User: What is the target, and where does the binder sit on it?

Reply: It is a Deinococcus response regulator with a CheY-like receiver domain and a winged-helix DNA-binding domain, though the sequence used may cover just one domain. The site spans two helices and nearby loops, with hydrophobic side chains bordered by polar and charged ones.

User: Here is the target: MPPLGRVLVVDDEPQLLELLCLTLQINGYAVDAAPDGPRALALARTHTFDVAILDVVMSPWSGFDTAERLRELPQSPRILFLTGLHDQASTERGLELGEAYLTKPFRPAELLARLRAITAPSPDRSGRA

And here is the starting 63-residue minibinder: SIEELKEMVKKELEEFAPYSEDVAENFEQMLKAESEGKLSEKEIRKFLQAILNKLKSIKAAAQ

The predicted pose of the binder on its target:
Amino acid sequence: MPPLGRVLVVDDEPQLLELLCLTLQINGYAVDAAPDGPRALALARTHTFDVAILDVVMSPWSGFDTAERLRELPQSPRILFLTGLHDQASTERGLELGEAYLTKPFRPAELLARLRAITAPSPDRSGRA
Amino acid sequence: SIEELKEMVKKELEEFAPYSEDVAENFEQMLKAESEGKLSEKEIRKFLQAILNKLKSIKAAAQ
Repeated sequence: MPPLGRVLVVDDEPQLLELLCLTLQINGYAVDAAPDGPRALALARTHTFDVAILDVVMSPWSGFDTAERLRELPQSPRILFLTGLHDQASTERGLELGEAYLTKPFRPAELLARLRAITAPSPDRSGRA
Repeated sequence: SIEELKEMVKKELEEFAPYSEDVAENFEQMLKAESEGKLSEKEIRKFLQAILNKLKSIKAAAQ
């Protein structure tokens, strides 16, 4: 079966990265992981991702810096932020750059629902354009 | 064993219930996929170990 979409997950917490990748994979997504922005960008230059899930607090590049660079790619992914940073200014910044802003701790079902909304084609009854 | 790993996960989730609620849902997702025949034994073991590792990190952060 082809995957529902191809997702890049970027977070510097290895335990969360591994768990997120496994969760997304069992839900039908092809997944690659990166521990930081530069490695995420390197992967996105060689693979087309439908969505990038980005933590914000990372180094050397923040999730916002990483999103800005990813958006410059010819086949840029849609951006979903998943972060412990929940103040209003950060949330507003994230929604300027991406499709959604989820805070940690998060429910996997909520993440999956947002991801489905982002990666779903816009189906009508015809299903073909 | 897989059953021993599952029991370890259940114990840890119960012990940290308010702080581990998001991880509990990951466990439920894994159990559902297992029941649907979507996971090999190796994949189940890897998933359970990833859950235990995340719970350990939550526990360490609470100290």

How are its mutants judged?

Reply: Each is compared with the reference, the best design so far, on which it is built. All structures and changes in binding are predictions, not measurements.

User: Binder Glu21, in helix 1, forms a salt bridge with target Arg107, and binder Ala50, in helix 2, rests against target Glu18 and Leu19. What does E21K+A50N do?

Reply: It scores far below the starting design, and no reliable binding pose emerges. Lysine may repel the arginine, or asparagine may crowd the alanine's space, but the pair cannot separate these effects.

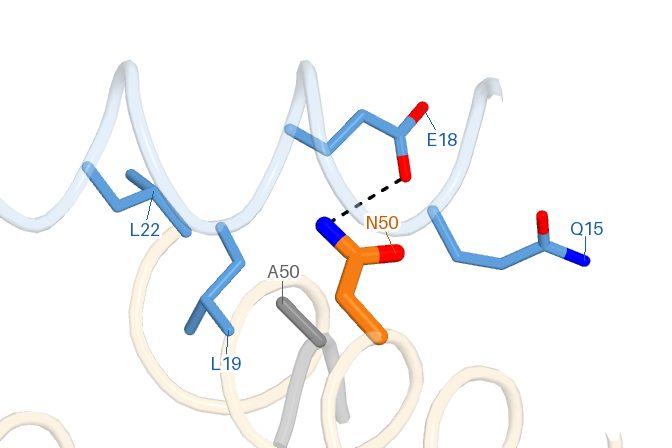
A50N beside target Gln15, Glu18, Leu19 and Leu22, with the old side chain gray, the new one orange and target residues blue. The close-ups each come from a single predicted structure, whose polar contacts are dashed; the text counts only contacts that most of the models share.

User: Binder Asn26, in helix 1, touches target Leu19 and hydrogen-bonds to target Thr23. How about N26I?

Reply: The modelled interaction gets stronger, and this becomes the reference. Isoleucine gives up the hydrogen bond but contacts target Leu19 and Pro108. Target Leu19 also gains binder Val23 as a partner while losing binder Ala50. Isoleucine probably fits this nonpolar patch better than an amide does.

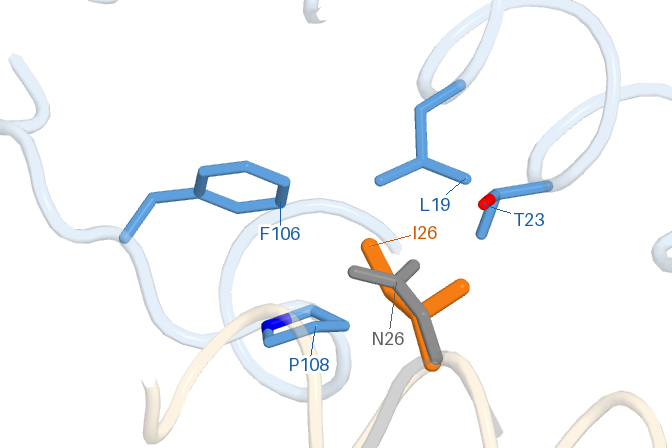
N26I with target Leu19, Thr23, Phe106 and Pro108.

User: And E25K+A50F? Binder Glu25, in helix 1, pairs with target Arg107 and touches Pro108, while binder Ala50 meets target Glu18.

Reply: That scores far below the reference, with no dependable placement. Charge repulsion and an oversized ring are both plausible causes.

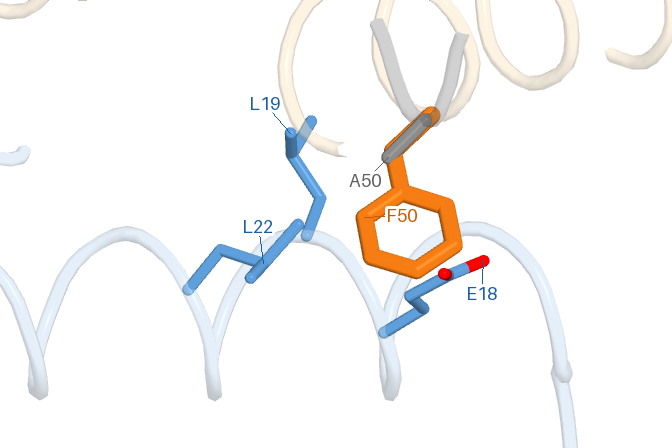
A50F laid onto the earlier pose, with target Glu18, Leu19 and Leu22.

User: Binder Asp22, in helix 1, lies against target Phe106 and Pro108, and binder Asn53, in helix 2, grazes target Gln15 and Glu18. What about D22R+N53Q?

Reply: The modelled interaction gets much weaker, and the pose is uncertain. A long, positive arginine may fit poorly against the target loop, though the glutamine could contribute.

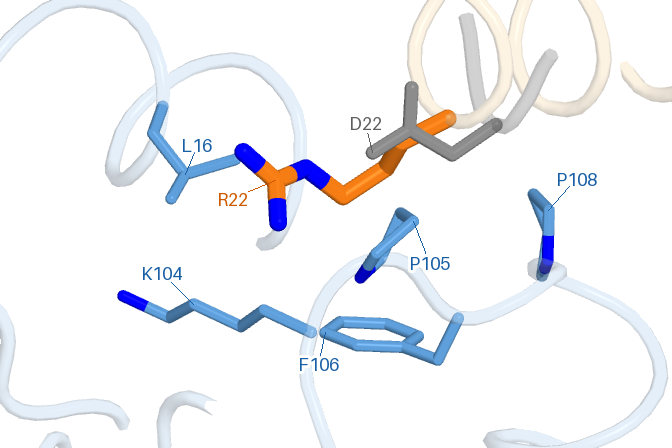
D22R with target Leu16, Lys104, Pro105, Phe106 and Pro108.

User: F47V+S57H changes helix 2, where binder Phe47 covers target Leu19, Leu22 and Ile26, and binder Ser57 hydrogen-bonds to target Glu13 and touches Gln15. How does it fare?

Reply: It scores far below the reference and has no convincing pose. Valine is probably too small to cover the ring's hydrophobic patch, but histidine's part is unknown.

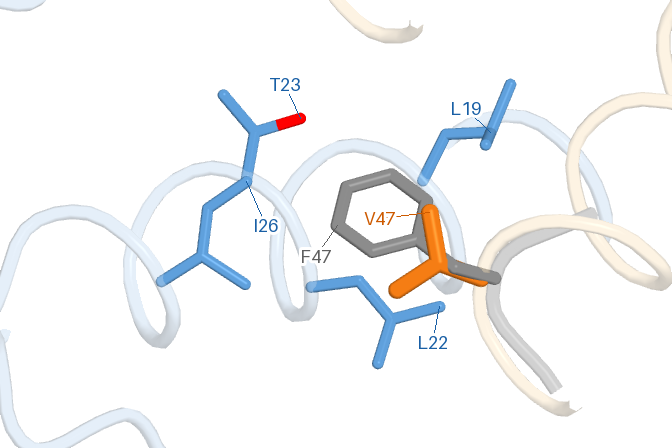
F47V with target Leu19, Leu22, Thr23 and Ile26.

User: What of D22T+K56E? Binder Asp22 contacts target Phe106 and Pro108, while binder Lys56, in helix 2, has no lasting contact.

Reply: It scores above the reference, so both mutations carry forward. Binder Thr22 keeps those contacts and hydrogen-bonds to the backbone of target Phe106, and binder Glu25 adds packing against target Arg107. Binder Glu56 makes no steady contact. The hydrogen bond is a plausible explanation, although neither mutation is tested alone.

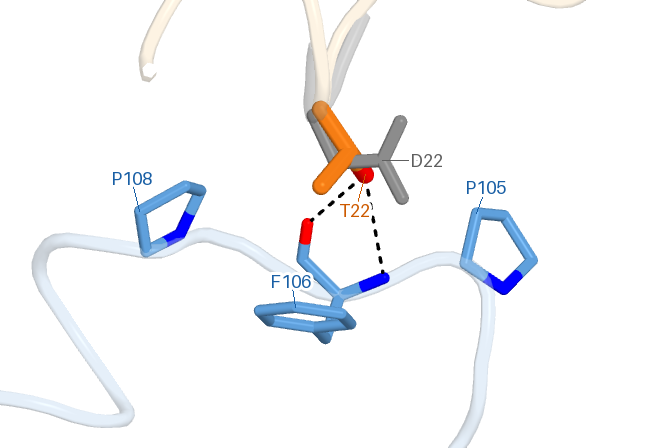
D22T with target Pro105, Phe106 and Pro108.

User: Binder Glu25 engages target Arg107 and Pro108, and binder Ala33, further along helix 1, touches target Ile26. What happens with E25R+A33G?

Reply: The modelled interaction gets far weaker, leaving no trustworthy pose. Arginine would bring like charges together, and glycine could loosen the helix and remove a contact.

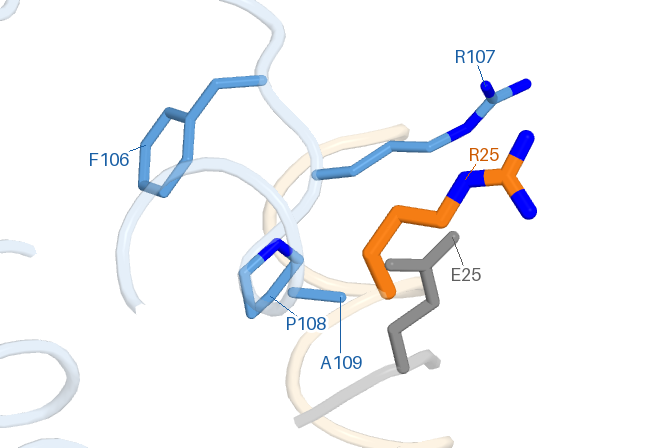
E25R with target Phe106, Arg107, Pro108 and Ala109.

User: Binder Ile26 sits against target Leu19 and Pro108. What does I26L do?

Reply: It scores far below the reference. Leucine keeps both partners, and both it and binder Phe47 pick up target Thr23, so the contacts do not explain the drop. Isoleucine's branching near the backbone may simply fit better.

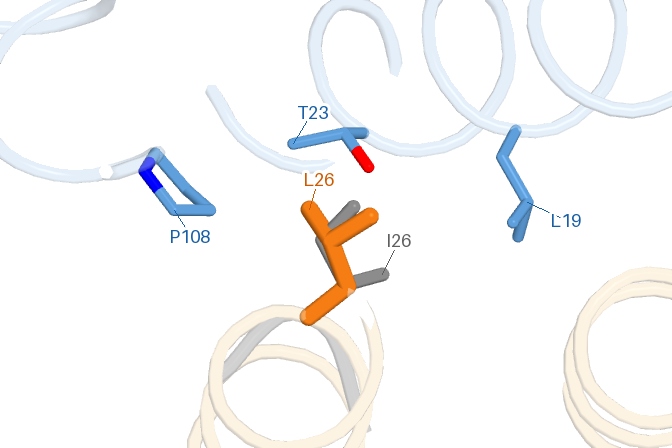
I26L with target Leu19, Thr23 and Pro108.

User: How about E25K+I26V, changing the binder's salt-bridge partner for target Arg107 and its isoleucine against target Leu19 and Pro108?

Reply: This mutant scores far below the reference and cannot be placed reliably. Charge reversal is again a suspect, so valine's own effect remains unclear.

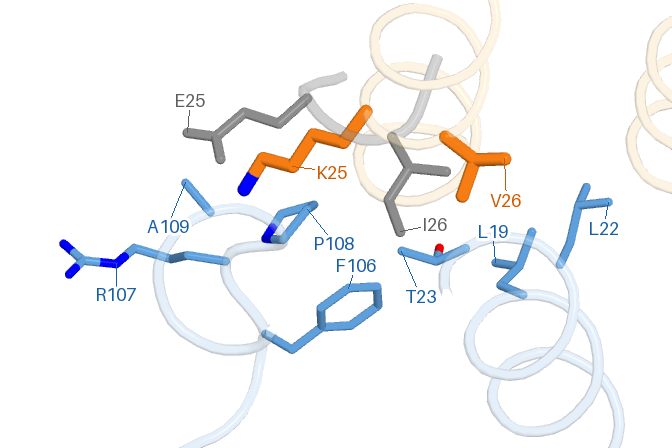
E25K+I26V with target residues including Leu19, Thr23, Arg107 and Pro108.

User: I26S+L39F replaces that same isoleucine along with binder Leu39, a loop residue that just brushes target Ile26. What is predicted?

Reply: A much weaker modelled interaction. Serine touches target Leu19 and hydrogen-bonds to Thr23 but loses Pro108, while phenylalanine packs against target Ile26. Binder Glu25 adds packing and a backbone hydrogen bond with target Ala109, and binder Phe47 reaches target Thr23. These additions apparently cannot offset losing isoleucine's fit, altering the loop, or both.

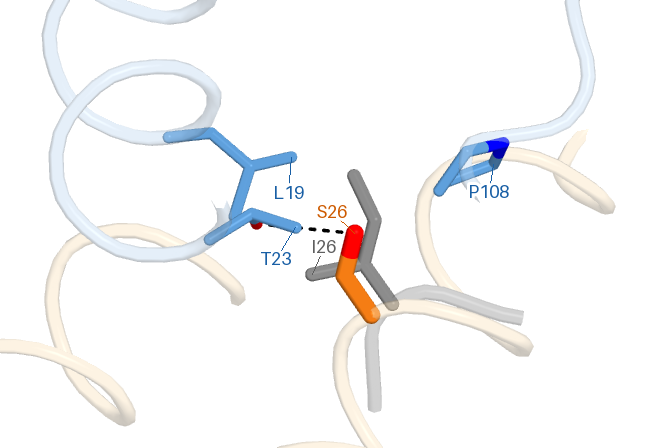
I26S with target Leu19, Thr23 and Pro108.

User: And E25V+L39A, at the binder glutamate paired with target Arg107 and the loop leucine near target Ile26?

Reply: It scores far below the reference, with the pose unresolved. Valine cannot form the salt bridge, but shortening the leucine could matter too.

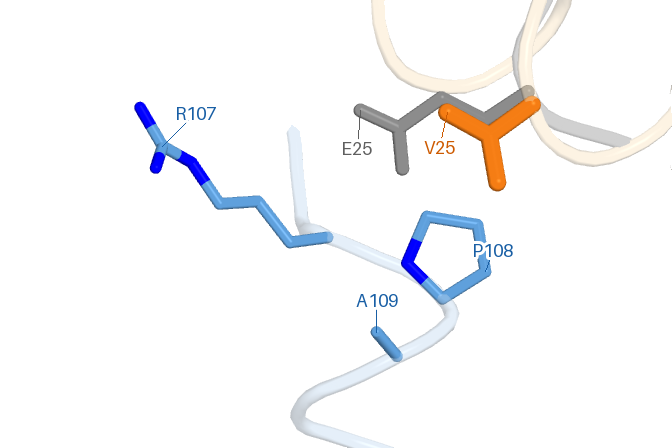
E25V with target Arg107, Pro108 and Ala109.

User: What does L39V do alone, at that light contact with target Ile26?

Reply: The modelled interaction gets much weaker. Valine still skims target Ile26, but binder Phe47 loses target Leu19. The leucine may therefore help indirectly, by positioning the binder's hydrophobic face.

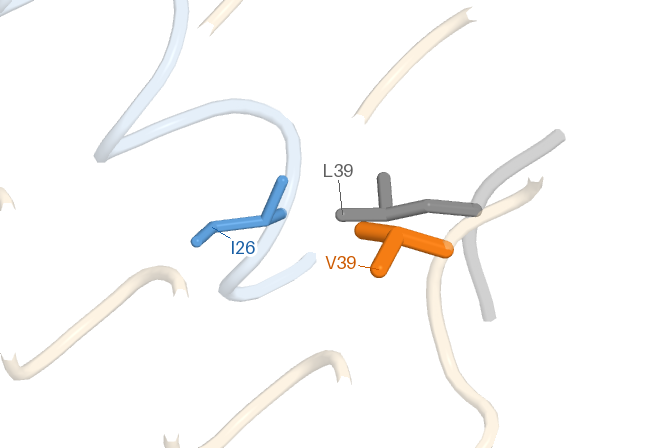
L39V with target Ile26.

User: Binder Ile26 meets target Leu19 and Pro108, and binder Ser57 meets target Gln15. How does I26E+S57N compare?

Reply: It scores far below the reference and yields no credible pose. Burying a charge against nonpolar residues is probably costly, though asparagine may share the blame.

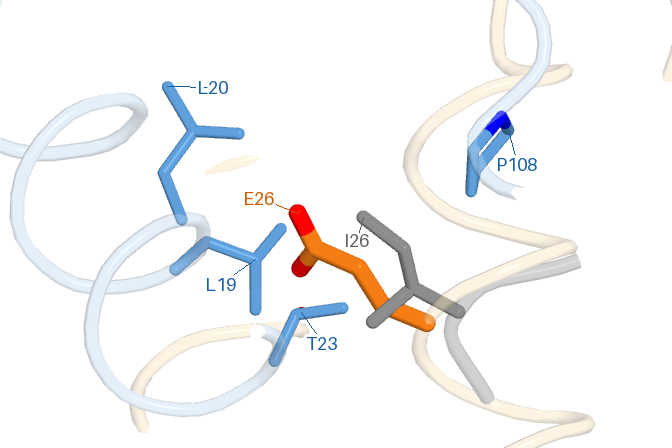
I26E laid onto the earlier pose, with target Leu19, Leu20, Thr23 and Pro108.

User: Binder Ala50 rests on target Glu18. What about A50E?

Reply: The modelled interaction gets far weaker, and the binder shifts. The glutamate and binder Ile26 now touch target Leu22, binder Tyr19 meets target Leu19, and binder Gln29 trades target Asn27 for Leu112. Binder Ala33 and Lys46 lose target Ile26 and Leu22, respectively. Added bulk and repulsion from target Glu18 probably force the move.

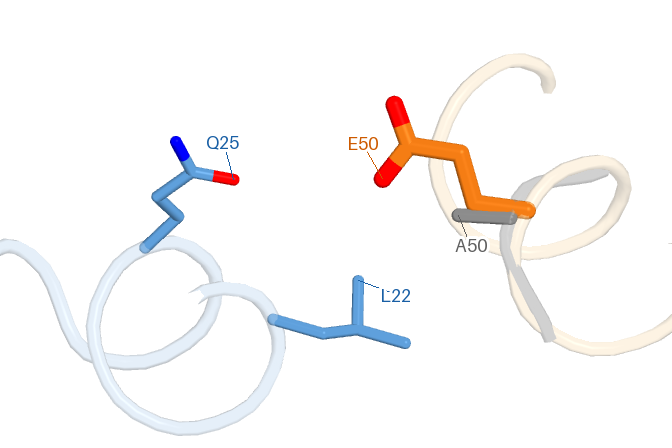
A50E with target Leu22 and Gln25, the old binder laid onto the new pose.

User: Binder Ile51, in helix 2, only just reaches target Leu19. What happens with I51F?

Reply: It scores below the reference. The ring packs against target Leu19 and binder Ile26 gains target Thr23, but binder Ala33 loses target Ile26. The extra bulk may disturb the fit elsewhere.

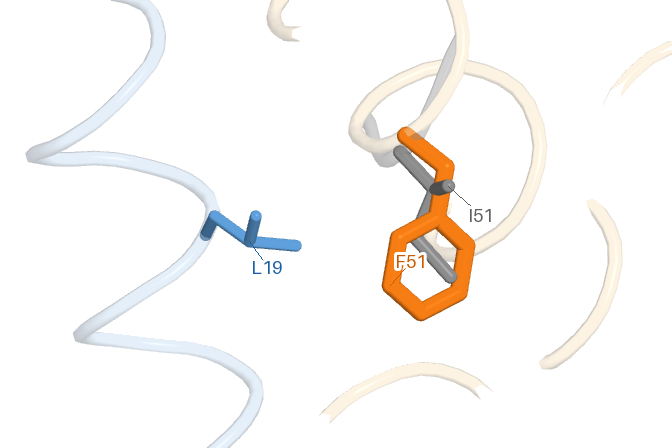
I51F with target Leu19.

User: And I51S+N53E, which changes that isoleucine and the binder asparagine grazing target Gln15 and Glu18?

Reply: The modelled interaction gets much weaker, with no settled pose. Serine could undermine the binder's hydrophobic packing, while glutamate could repel target Glu18.

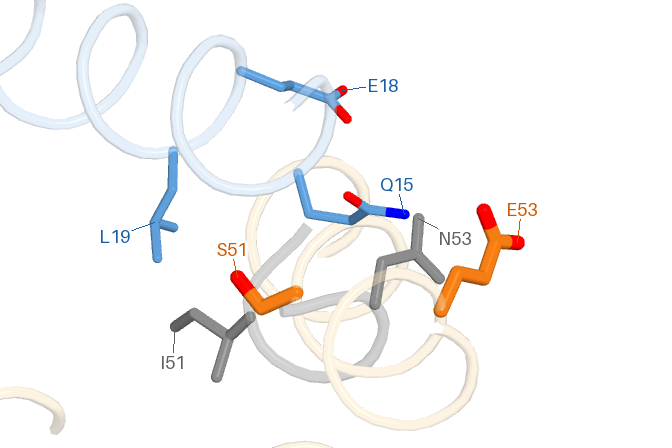
I51S+N53E laid onto the earlier pose, with target Gln15, Glu18 and Leu19.

User: Binder Gln29, in helix 1, hydrogen-bonds to target Asn27, and binder Ser57 touches target Gln15. What does Q29M+S57V do?

Reply: It scores above the reference and replaces it. Methionine exchanges the hydrogen bond for packing against target Pro108 and Leu112, while valine stays on target Gln15. Broader nonpolar coverage may explain the gain, but neither mutation can be credited separately.

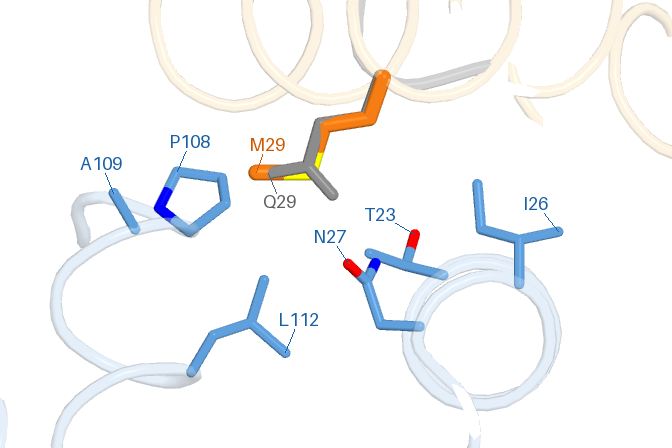
Q29M with target residues including Asn27, Pro108 and Leu112.

User: Binder Phe16, in helix 1, has no steady target contact. Binder Lys54, in helix 2, forms a salt bridge with target Glu13 and lies along target Gln15, Leu16 and Leu19. How about F16Y+K54Y?

Reply: It scores about level with the reference, which stays. Binder Tyr54 keeps the packing without the salt bridge, binder Val57 gains target Glu13, and binder Tyr16 has no lasting partner. Packing may matter more than charge at binder position 54.

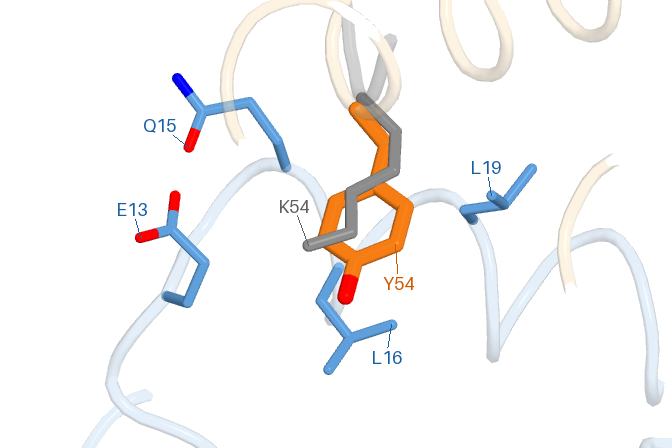
K54Y with target Glu13, Gln15, Leu16 and Leu19.

User: Binder Glu21 has no persistent target contact in this reference. What does E21Q do?

Reply: The modelled interaction is essentially unchanged, and the mutation is not kept. Glutamine makes no steady contact either, suggesting that this charge is dispensable here.

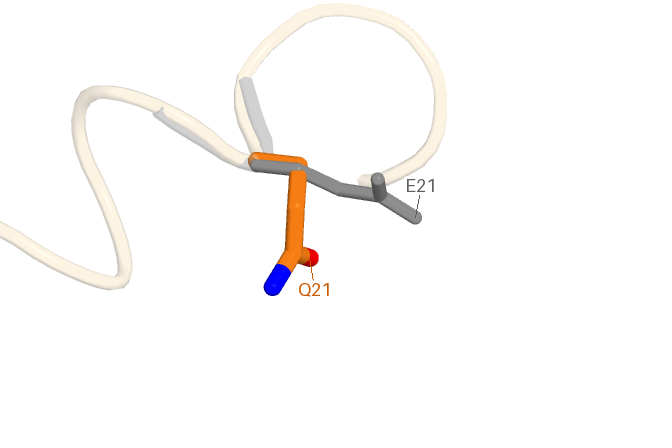
E21Q, with no target residue near enough to draw.

User: Which design is best overall?

Reply: The one carrying D22T+N26I+Q29M+K56E+S57V, which scores far above the start and has a confidently predicted interface: SIEELKEMVKKELEEFAPYSETVAEIFEMMLKAESEGKLSEKEIRKFLQAILNKLEVIKAAAQ

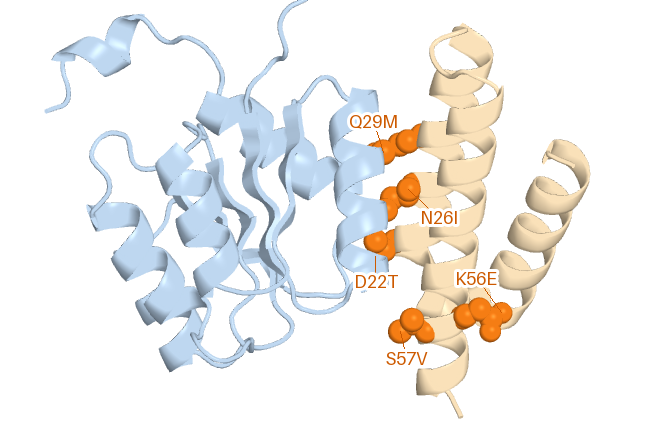
The final complex, with the target pale blue, the binder pale orange and side chains that differ from the start as orange spheres.

User: What does this target want from a binder?

Reply: The predictions favor a closely fitted hydrophobic center: binder Ile26 on target Leu19, Thr23 and Pro108, binder Met29 on target Pro108 and Leu112, and binder Phe47 across target Leu19, Leu22 and Ile26. Shape seems to matter, since even leucine scores far below isoleucine at binder position 26.

Around that center, they favor binder Thr22 hydrogen-bonding to the backbone of target Phe106, and an acidic binder Glu25 facing target Arg107. Small alanines at binder positions 33 and 50 meet target Ile26 and Glu18. Binder Lys46 lies on target Leu22, and binder Lys54 and Val57 cover target Gln15, with tyrosine apparently tolerated in place of Lys54.

They disfavor a large acidic side chain at binder position 50, phenylalanine at 51 and shortening binder Leu39. On evidence from paired mutations only, they also argue against replacing binder Glu25, shrinking binder Phe47, or putting arginine at binder position 22 or a charge at 26.